The target is a bacterial alanine–glyoxylate transaminase, or possibly a single domain of that enzyme. The site is a mostly helical patch where nonpolar side chains lie among polar and charged ones, and the binder is a nanobody.

Target sequence: MDQNGEHLFTGLRELRERHRLIGDVRGSGLMIGCELVTDIGTRQPATQQTAQLIQLCRERGVLIGKGGVDGSVLRIKPPYCITRDDADQILQAIDESLTGLEAVV

Starting nanobody: QVQLQESGGGLVQAGGSLRLSCAASGYIDIYDVMGWYRQAPGKEREFVAAIIGGGLRIYADSVKGRFTISRDNAKNTVYLQMNSLKPEDTAVYYCAAYDARTRKWGYWGQGTQVTVSS

Backbone model:
Amino acid sequence: MDQNGEHLFTGLRELRERHRLIGDVRGSGLMIGCELVTDIGTRQPATQQTAQLIQLCRERGVLIGKGGVDGSVLRIKPPYCITRDDADQILQAIDESLTGLEAVV
Amino acid sequence: QVQLQESGGGLVQAGGSLRLSCAASGYIDIYDVMGWYRQAPGKEREFVAAIIGGGLRIYADSVKGRFTISRDNAKNTVYLQMNSLKPEDTAVYYCAAYDARTRKWGYWGQGTQVTVSS
Repeated sequence: MDQNGEHLFTGLRELRERHRLIGDVRGSGLMIGCELVTDIGTRQPATQQTAQLIQLCRERGVLIGKGGVDGSVLRIKPPYCITRDDADQILQAIDESLTGLEAVV
Repeated sequence: QVQLQESGGGLVQAGGSLRLSCAASGYIDIYDVMGWYRQAPGKEREFVAAIIGGGLRIYADSVKGRFTISRDNAKNTVYLQMNSLKPEDTAVYYCAAYDARTRKWGYWGQGTQVTVSS
């Protein structure tokens, strides 16, 4: 229902089209899950890259959790009062960080 | 337009150390990936190390534990500290910058020769 949370979710789905490390993006109430894979064909979990992405996002001022059985799911819990600028900051941090990781994977 | 200039190569005995520098001119985003590749005669250019963002460092297995990449954003310079050098490290070392717009390693230096004698 939150317009800015929906903007974030839509933006993450759009990032999937540009980043081969993103295998799936799903929402669950107040939390968005973004599963990372090292190979689209086999959908091998990107456990190491998930940890690396979280580090790169932290450097950009964005705190993201992780989950999933293999530690390959980003858990993005937007604040209740997220702004459009906050959502765009999250999207930019993830986009730039994924771009960097994909340069060397 | 980005230009990269390597320095610090030379001849060194096995077990020795060298520090390569890569000065960048022109605009490089502080989040862009910078790295080092090398090419031995008759072989394909191979990845050595990269630094992403403020400090995430990625190394080829053959150099892990011996080489350290670092970055000084104020000087727009990337370094490769090479310790415990082996004859198989002999190669031309190239500095490279990843171009996020084209998603390719689009900027390359001229290379600096590193020769490790036994």

Residues are numbered sequentially along each chain, with no antibody scheme. Every structure here is a model, and every effect on binding is an estimate that no experiment has tested. Each variant is built on the working design, the best one so far, and compared with it.

## Val33 to Gly

The binder's Val33, in CDR1, rests against the target's Gly100 and Ala103. Do you think changing Val33 to Gly pushes predicted affinity up or down?

Down, and a long way. The variant has no reliable modeled placement on the target. Those target residues offer little side chain of their own, so the binder probably has to supply the bulk, and glycine supplies none. Val33 stays.

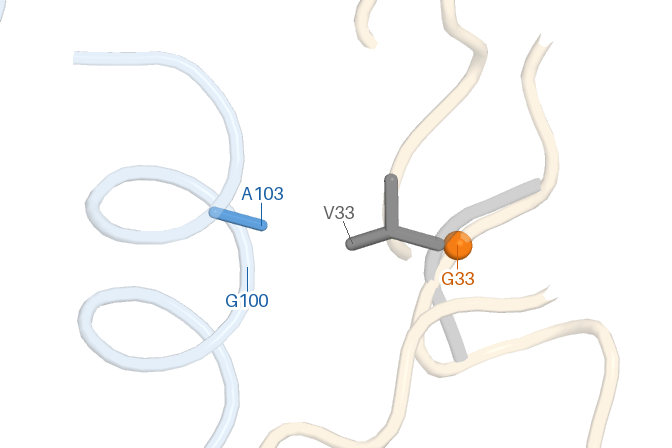
Val33 to Gly, laid onto the earlier pose beside target Gly100 and Ala103, with the old side chain gray, the new one orange and target residues blue. Here and below, any dashes link polar atoms that lie close in one sampled model; only those that persist from model to model count as bonds in the text.

## Val33 to Thr

Suppose the same valine, over the target's Gly100 and Ala103, is swapped for threonine. Would Val33 to Thr be an upgrade for predicted binding?

No, more of a wash. Threonine only grazes those residues, while the binder's Asp32 gains a salt bridge to the target's Arg60. Threonine shares valine's branched shape, which suggests that filling this space matters more than being strictly nonpolar. The working design keeps valine.

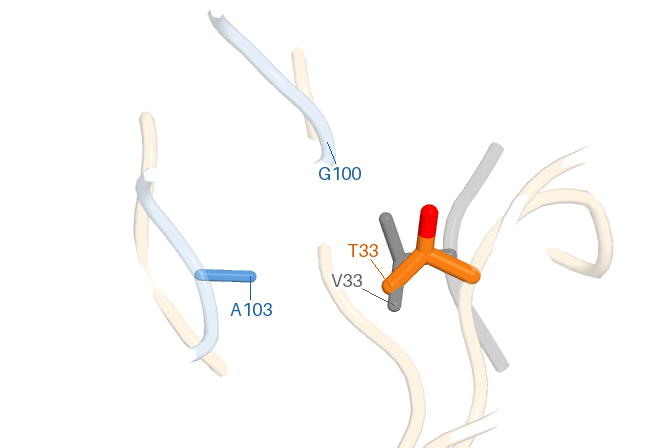
Val33 to Thr, with target Gly100 and Ala103.

## Ile58 to Val

The binder's Ile58, at the end of CDR2, leans on the target's Val104. What would you predict Ile58 to Val does for target engagement?

Probably nothing, according to the model. Valine still reaches Val104, and the salt bridge from binder Asp32 to target Arg60 appears here too. Isoleucine's extra carbon seems dispensable, but the edit brings no gain and is left behind.

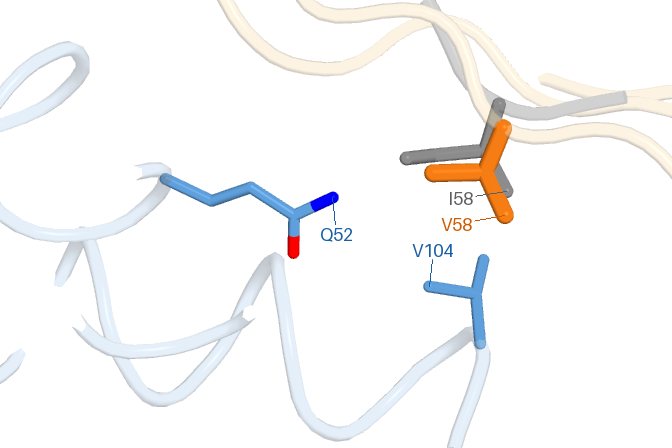
Ile58 to Val, with target Gln52 and Val104.

## Tyr31 to His

In CDR1, the binder's Tyr31 lies against the target's Arg60. After Tyr31 to His, is the variant expected to bind worse than the working design?

No, it is predicted to bind about the same. The smaller ring makes only slight contact with Arg60, so close packing there may contribute little. Tyrosine remains.

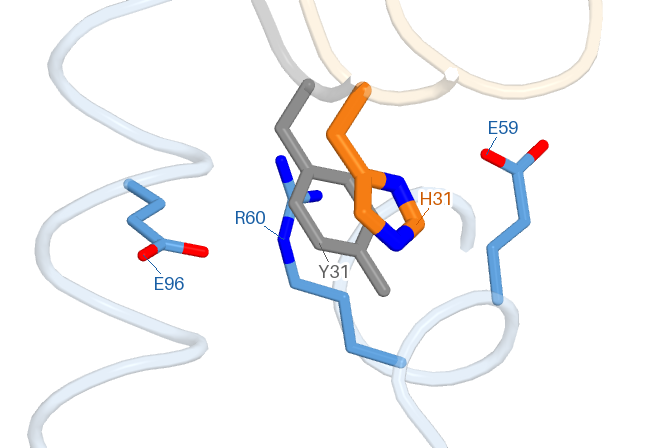
Tyr31 to His, with target Glu59, Arg60 and Glu96.

## Ile52 to Asn

The binder's Ile52, in CDR2, nestles among the target's Leu56, Gly100 and Leu101. Does modeled binding survive Ile52 to Asn intact?

No, it is predicted to weaken sharply, and no trustworthy pose emerges. Asparagine is close to isoleucine in size, but its amide needs hydrogen-bond partners that leucine side chains cannot provide. Burying it here is probably costly, and Ile52 stays.

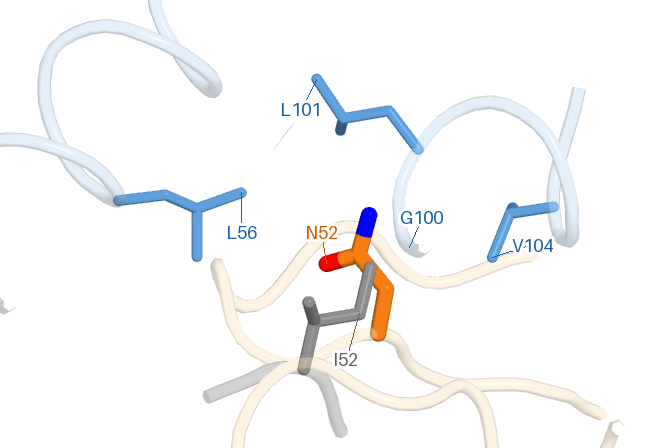
Ile52 to Asn, with target Leu56, Gly100, Leu101 and Val104.

## Gly55 to Arg

Gly55, in the binder's CDR2, just brushes the target's Gln55 and Glu59. In your view, does Gly55 to Arg move predicted affinity up or down?

Up. Position 55 now makes a backbone hydrogen bond to Glu59, and the binder's Ile52 extends its contacts to target Val104. Arginine beside glutamate suggests a salt bridge, but none is seen. Replacing a flexible glycine may instead settle the loop in a useful shape. Arg55 joins the working design.

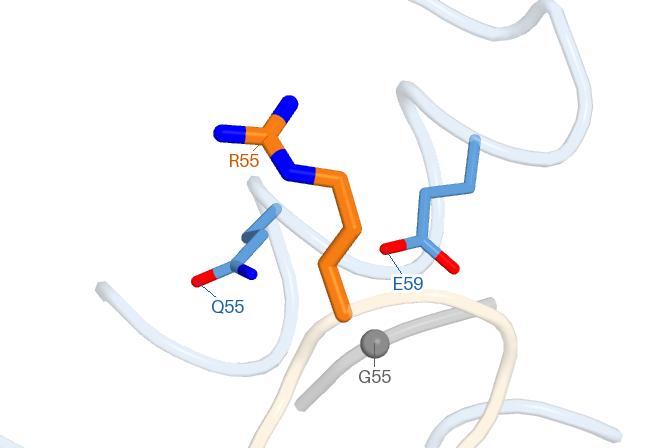
Gly55 to Arg, with target Gln55 and Glu59.

## Ile52 to Pro

The binder's Ile52 now touches the target's Leu56, Gly100, Leu101 and Val104. If we put in Ile52 to Pro, is that an upgrade for modeled binding?

No, a predicted downgrade. Proline keeps Gly100 and Val104 but loses both leucines. The binder's Gly54 also loses its backbone hydrogen bond to target Glu59, although binder Tyr98 picks up target Thr99. Being nonpolar is apparently not enough: the ring probably lacks isoleucine's reach and may bend the loop. Isoleucine is retained.

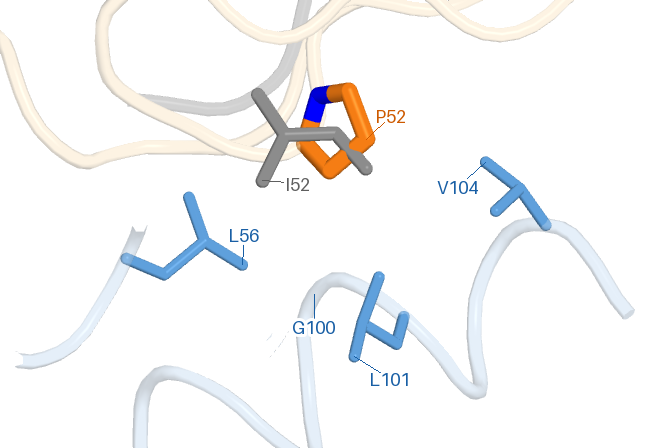
Ile52 to Pro, with target Leu56, Gly100, Leu101 and Val104.

## Tyr98 to Asn

Tyr98, in the binder's CDR3, sits against the target's Ala103. Can you predict the consequence of Tyr98 to Asn for engagement?

The model points to weaker engagement. Asparagine still contacts Ala103, and binder Arg101 now meets target Glu96, but binder Arg103 loses its hydrogen bond to the backbone of target Arg18. The aromatic ring may help hold the rest of CDR3 in position. Tyr98 stays.

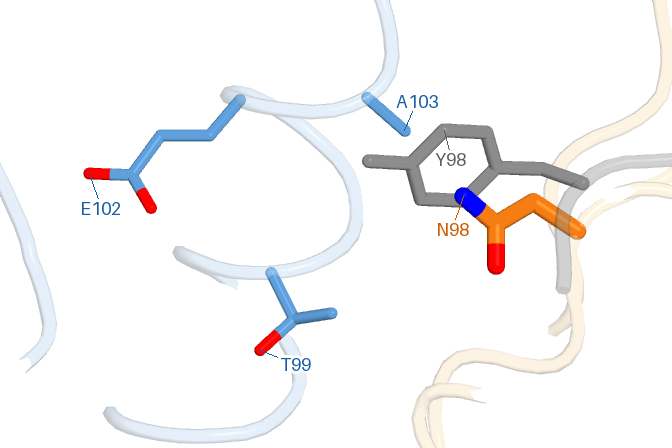
Tyr98 to Asn, with target Thr99, Glu102 and Ala103.

## Gly53 to Ser and Leu56 to Glu

In CDR2, the binder's Gly53 lightly touches the target's Leu56 and Glu59, while the binder's own Leu56 lies along target Gln52, Gln55 and Leu56. With Gly53 to Ser and Leu56 to Glu together, is predicted binding worse than the working design's?

Yes, far worse, with no dependable pose in the model. Glutamate would bring a charge against a leucine and near the target's acidic Glu59, and serine might crowd a tight turn. Either edit could be responsible, and neither is kept.

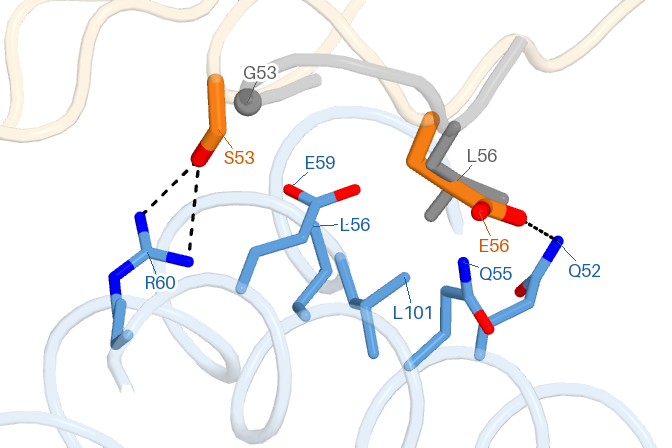
Gly53 to Ser and Leu56 to Glu, with target Gln52, Gln55, Leu56, Glu59, Arg60 and Leu101.

## Asp32 to Ala

In the working design, the binder's Asp32, in CDR1, has no lasting contact with the target. Does predicted binding come through Asp32 to Ala intact?

Yes, essentially unchanged. Alanine makes no lasting contact either, and binder Leu56 slips away from target Gln55 without evident cost. The salt bridge that Asp32 forms in some variants therefore looks optional. Aspartate remains in the working design.

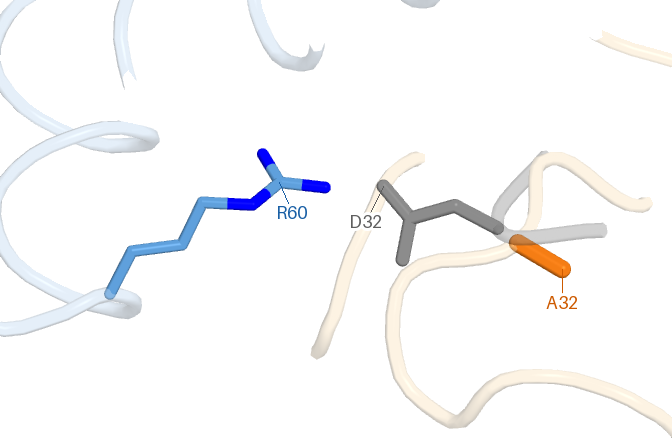
Asp32 to Ala, with target Arg60.

## Gly54 to Leu

The binder's Gly54, in CDR2, makes a backbone hydrogen bond to the target's Glu59. Which way would you say Gly54 to Leu sends predicted affinity, up or down?

Up. Leucine preserves the hydrogen bond and lays its side chain against Glu59, although binder Ile52 loses touch with target Val104. Glutamate has a nonpolar stem beneath its charged tip, and covering that stem may explain the gain. Leu54 is carried forward alongside Arg55.

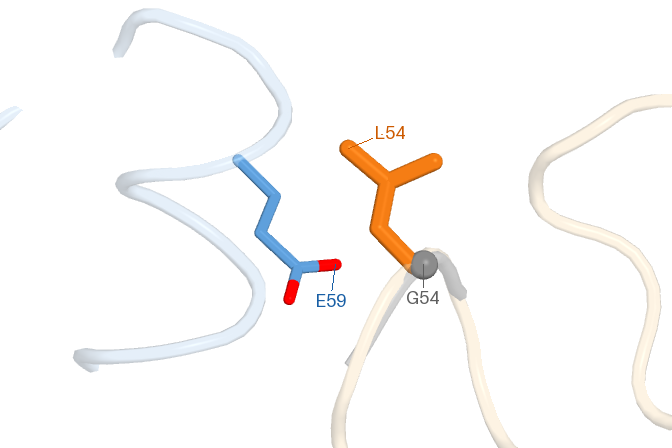
Gly54 to Leu, with target Glu59.

## Gly106 to Ala

Gly106, late in the binder's CDR3, makes no consistent contact with the target. Suppose it gains a methyl group, as Gly106 to Ala. Would that upgrade predicted binding?

No, the prediction hardly moves. Alanine also stays clear of the target, and the loop seems to accommodate it without benefit. Glycine stays.

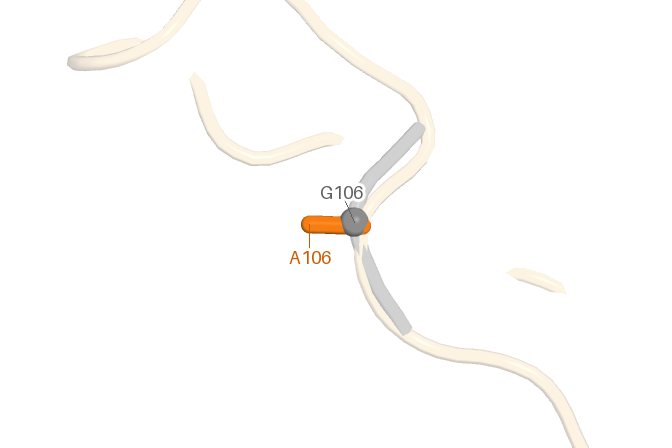
Gly106 to Ala, with no target residue near enough to be drawn.

## Arg55 to His

The binder's Arg55 holds the target's Glu59 through a backbone hydrogen bond. What consequence do you predict from Arg55 to His?

Probably no change in modeled engagement. Histidine makes the same bond despite being shorter and mostly uncharged. This supports the idea that position 55 works through backbone shape, with little need for a positive charge. The working design keeps arginine.

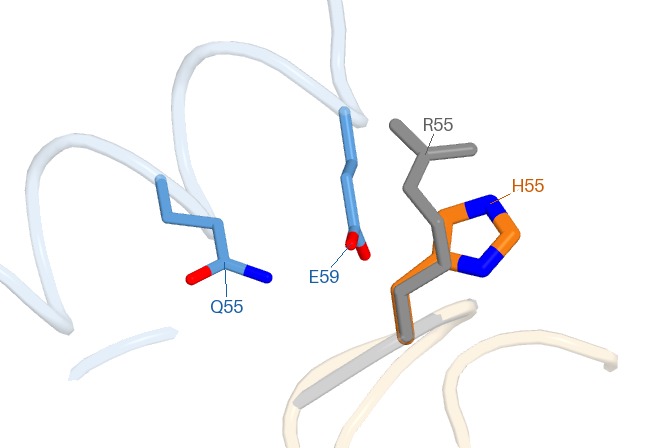
Arg55 to His, with target Gln55 and Glu59.

## Tyr98 to Trp

The binder's Tyr98 still rests on the target's Ala103. Is the nanobody expected to be a worse binder after Tyr98 to Trp?

No, its predicted binding is about the same. Tryptophan keeps Ala103, reaches target Glu102 and hydrogen-bonds to the backbone of target Thr99. The contacts do not explain why these additions bring no gain. Taken with the asparagine variant, this suggests that either large aromatic ring will serve. Tyrosine remains.

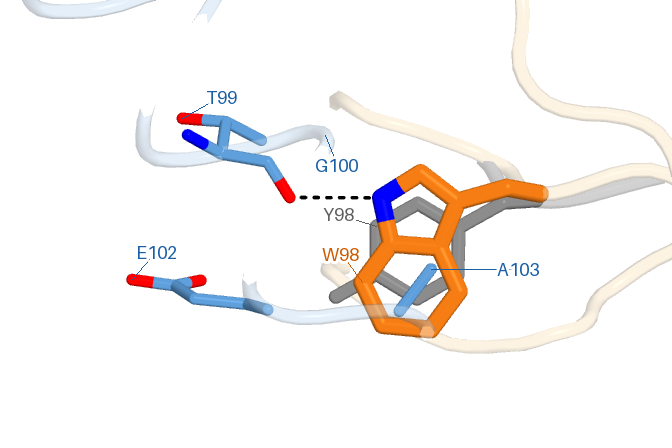
Tyr98 to Trp, with target Thr99, Gly100, Glu102 and Ala103.

## Leu54 to Pro and Leu56 to Tyr

The binder's Leu54 covers and hydrogen-bonds to target Glu59, and the binder's Leu56 meets target Gln52, Gln55 and Leu56. Does modeled binding survive Leu54 to Pro combined with Leu56 to Tyr?

No, it is predicted to weaken greatly. Tyrosine keeps the old contacts and adds a backbone hydrogen bond to Glu59, but proline only skims that residue. The binder's Arg55 and Tyr31 also lose their hydrogen bonds to Glu59, and its Val33 leaves target Gly100, although its Tyr98 gains target Thr99.

Proline has no backbone NH to donate, which could unsettle the loop's hold on Glu59. The bulkier tyrosine might also displace the loop, so the cause cannot be assigned. Both edits are dropped.

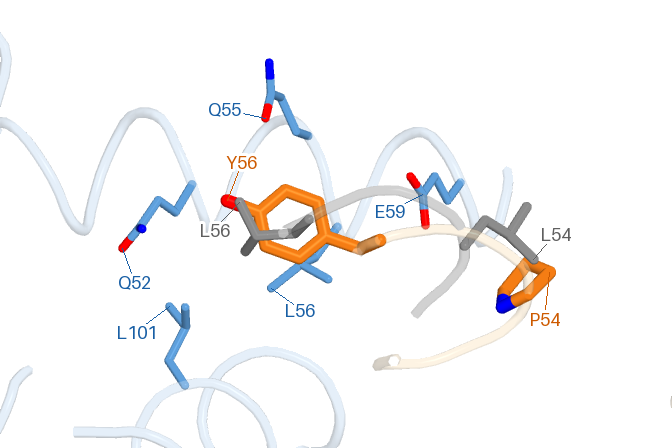
Leu54 to Pro and Leu56 to Tyr, with target Gln52, Gln55, Leu56, Glu59 and Leu101.

## Asp32 to Ala and Ala100 to Pro

The binder's Asp32 has no lasting target contact, and its Ala100, in CDR3, only grazes the target's Thr99. Do you expect Asp32 to Ala together with Ala100 to Pro to push affinity up or down?

Up, by prediction. Ala32 stays off the target and Pro100 still only grazes Thr99, so their contacts do not account for the gain. Asp32 to Ala was neutral on an earlier working design, which hints that proline helps, perhaps by stiffening CDR3. Proline is never tried alone, however, so the credit belongs to the pair, and both are kept.

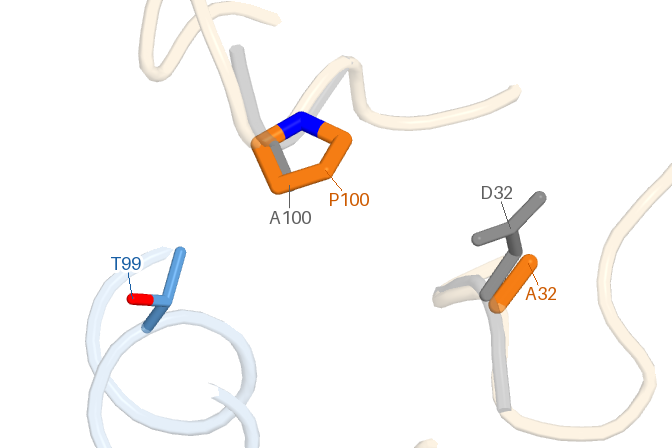
Asp32 to Ala and Ala100 to Pro, with target Thr99.

## What the predictions favor

The best design overall carries Asp32 to Ala, Gly54 to Leu, Gly55 to Arg and Ala100 to Pro. It has a confidently modeled interface and is predicted to bind far better than the starting nanobody.

Final nanobody: QVQLQESGGGLVQAGGSLRLSCAASGYIDIYAVMGWYRQAPGKEREFVAAIIGLRLRIYADSVKGRFTISRDNAKNTVYLQMNSLKPEDTAVYYCAAYDPRTRKWGYWGQGTQVTVSS

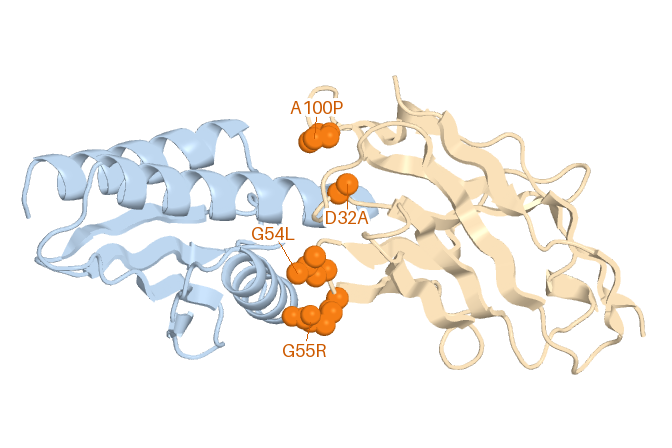
The final complex, with the target pale blue, the binder pale orange and the side chains that differ from the start as orange spheres.

The predictions favor a well-filled nonpolar center. The binder needs a side chain with isoleucine's reach at 52, against target Leu56, Gly100, Leu101 and Val104, and a small branched one at 33, over target Gly100. Isoleucine or valine at binder position 58 covers target Val104.

Around target Glu59, they favor backbone hydrogen bonds from CDR2, with leucine at binder position 54 and arginine or histidine at 55. In CDR3, they favor a large aromatic at 98 against target Ala103, and proline at 100 when paired with Ala32 in CDR1. The binder's Phe47, Arg103 and Trp105 also contact the target, but no variant tests them.

The edits to avoid are glycine at binder position 33, asparagine or proline at 52, and asparagine at 98. The pairs Ser53 with Glu56 and Pro54 with Tyr56 are also disfavored, leaving leucine as the best-supported choice at binder position 56.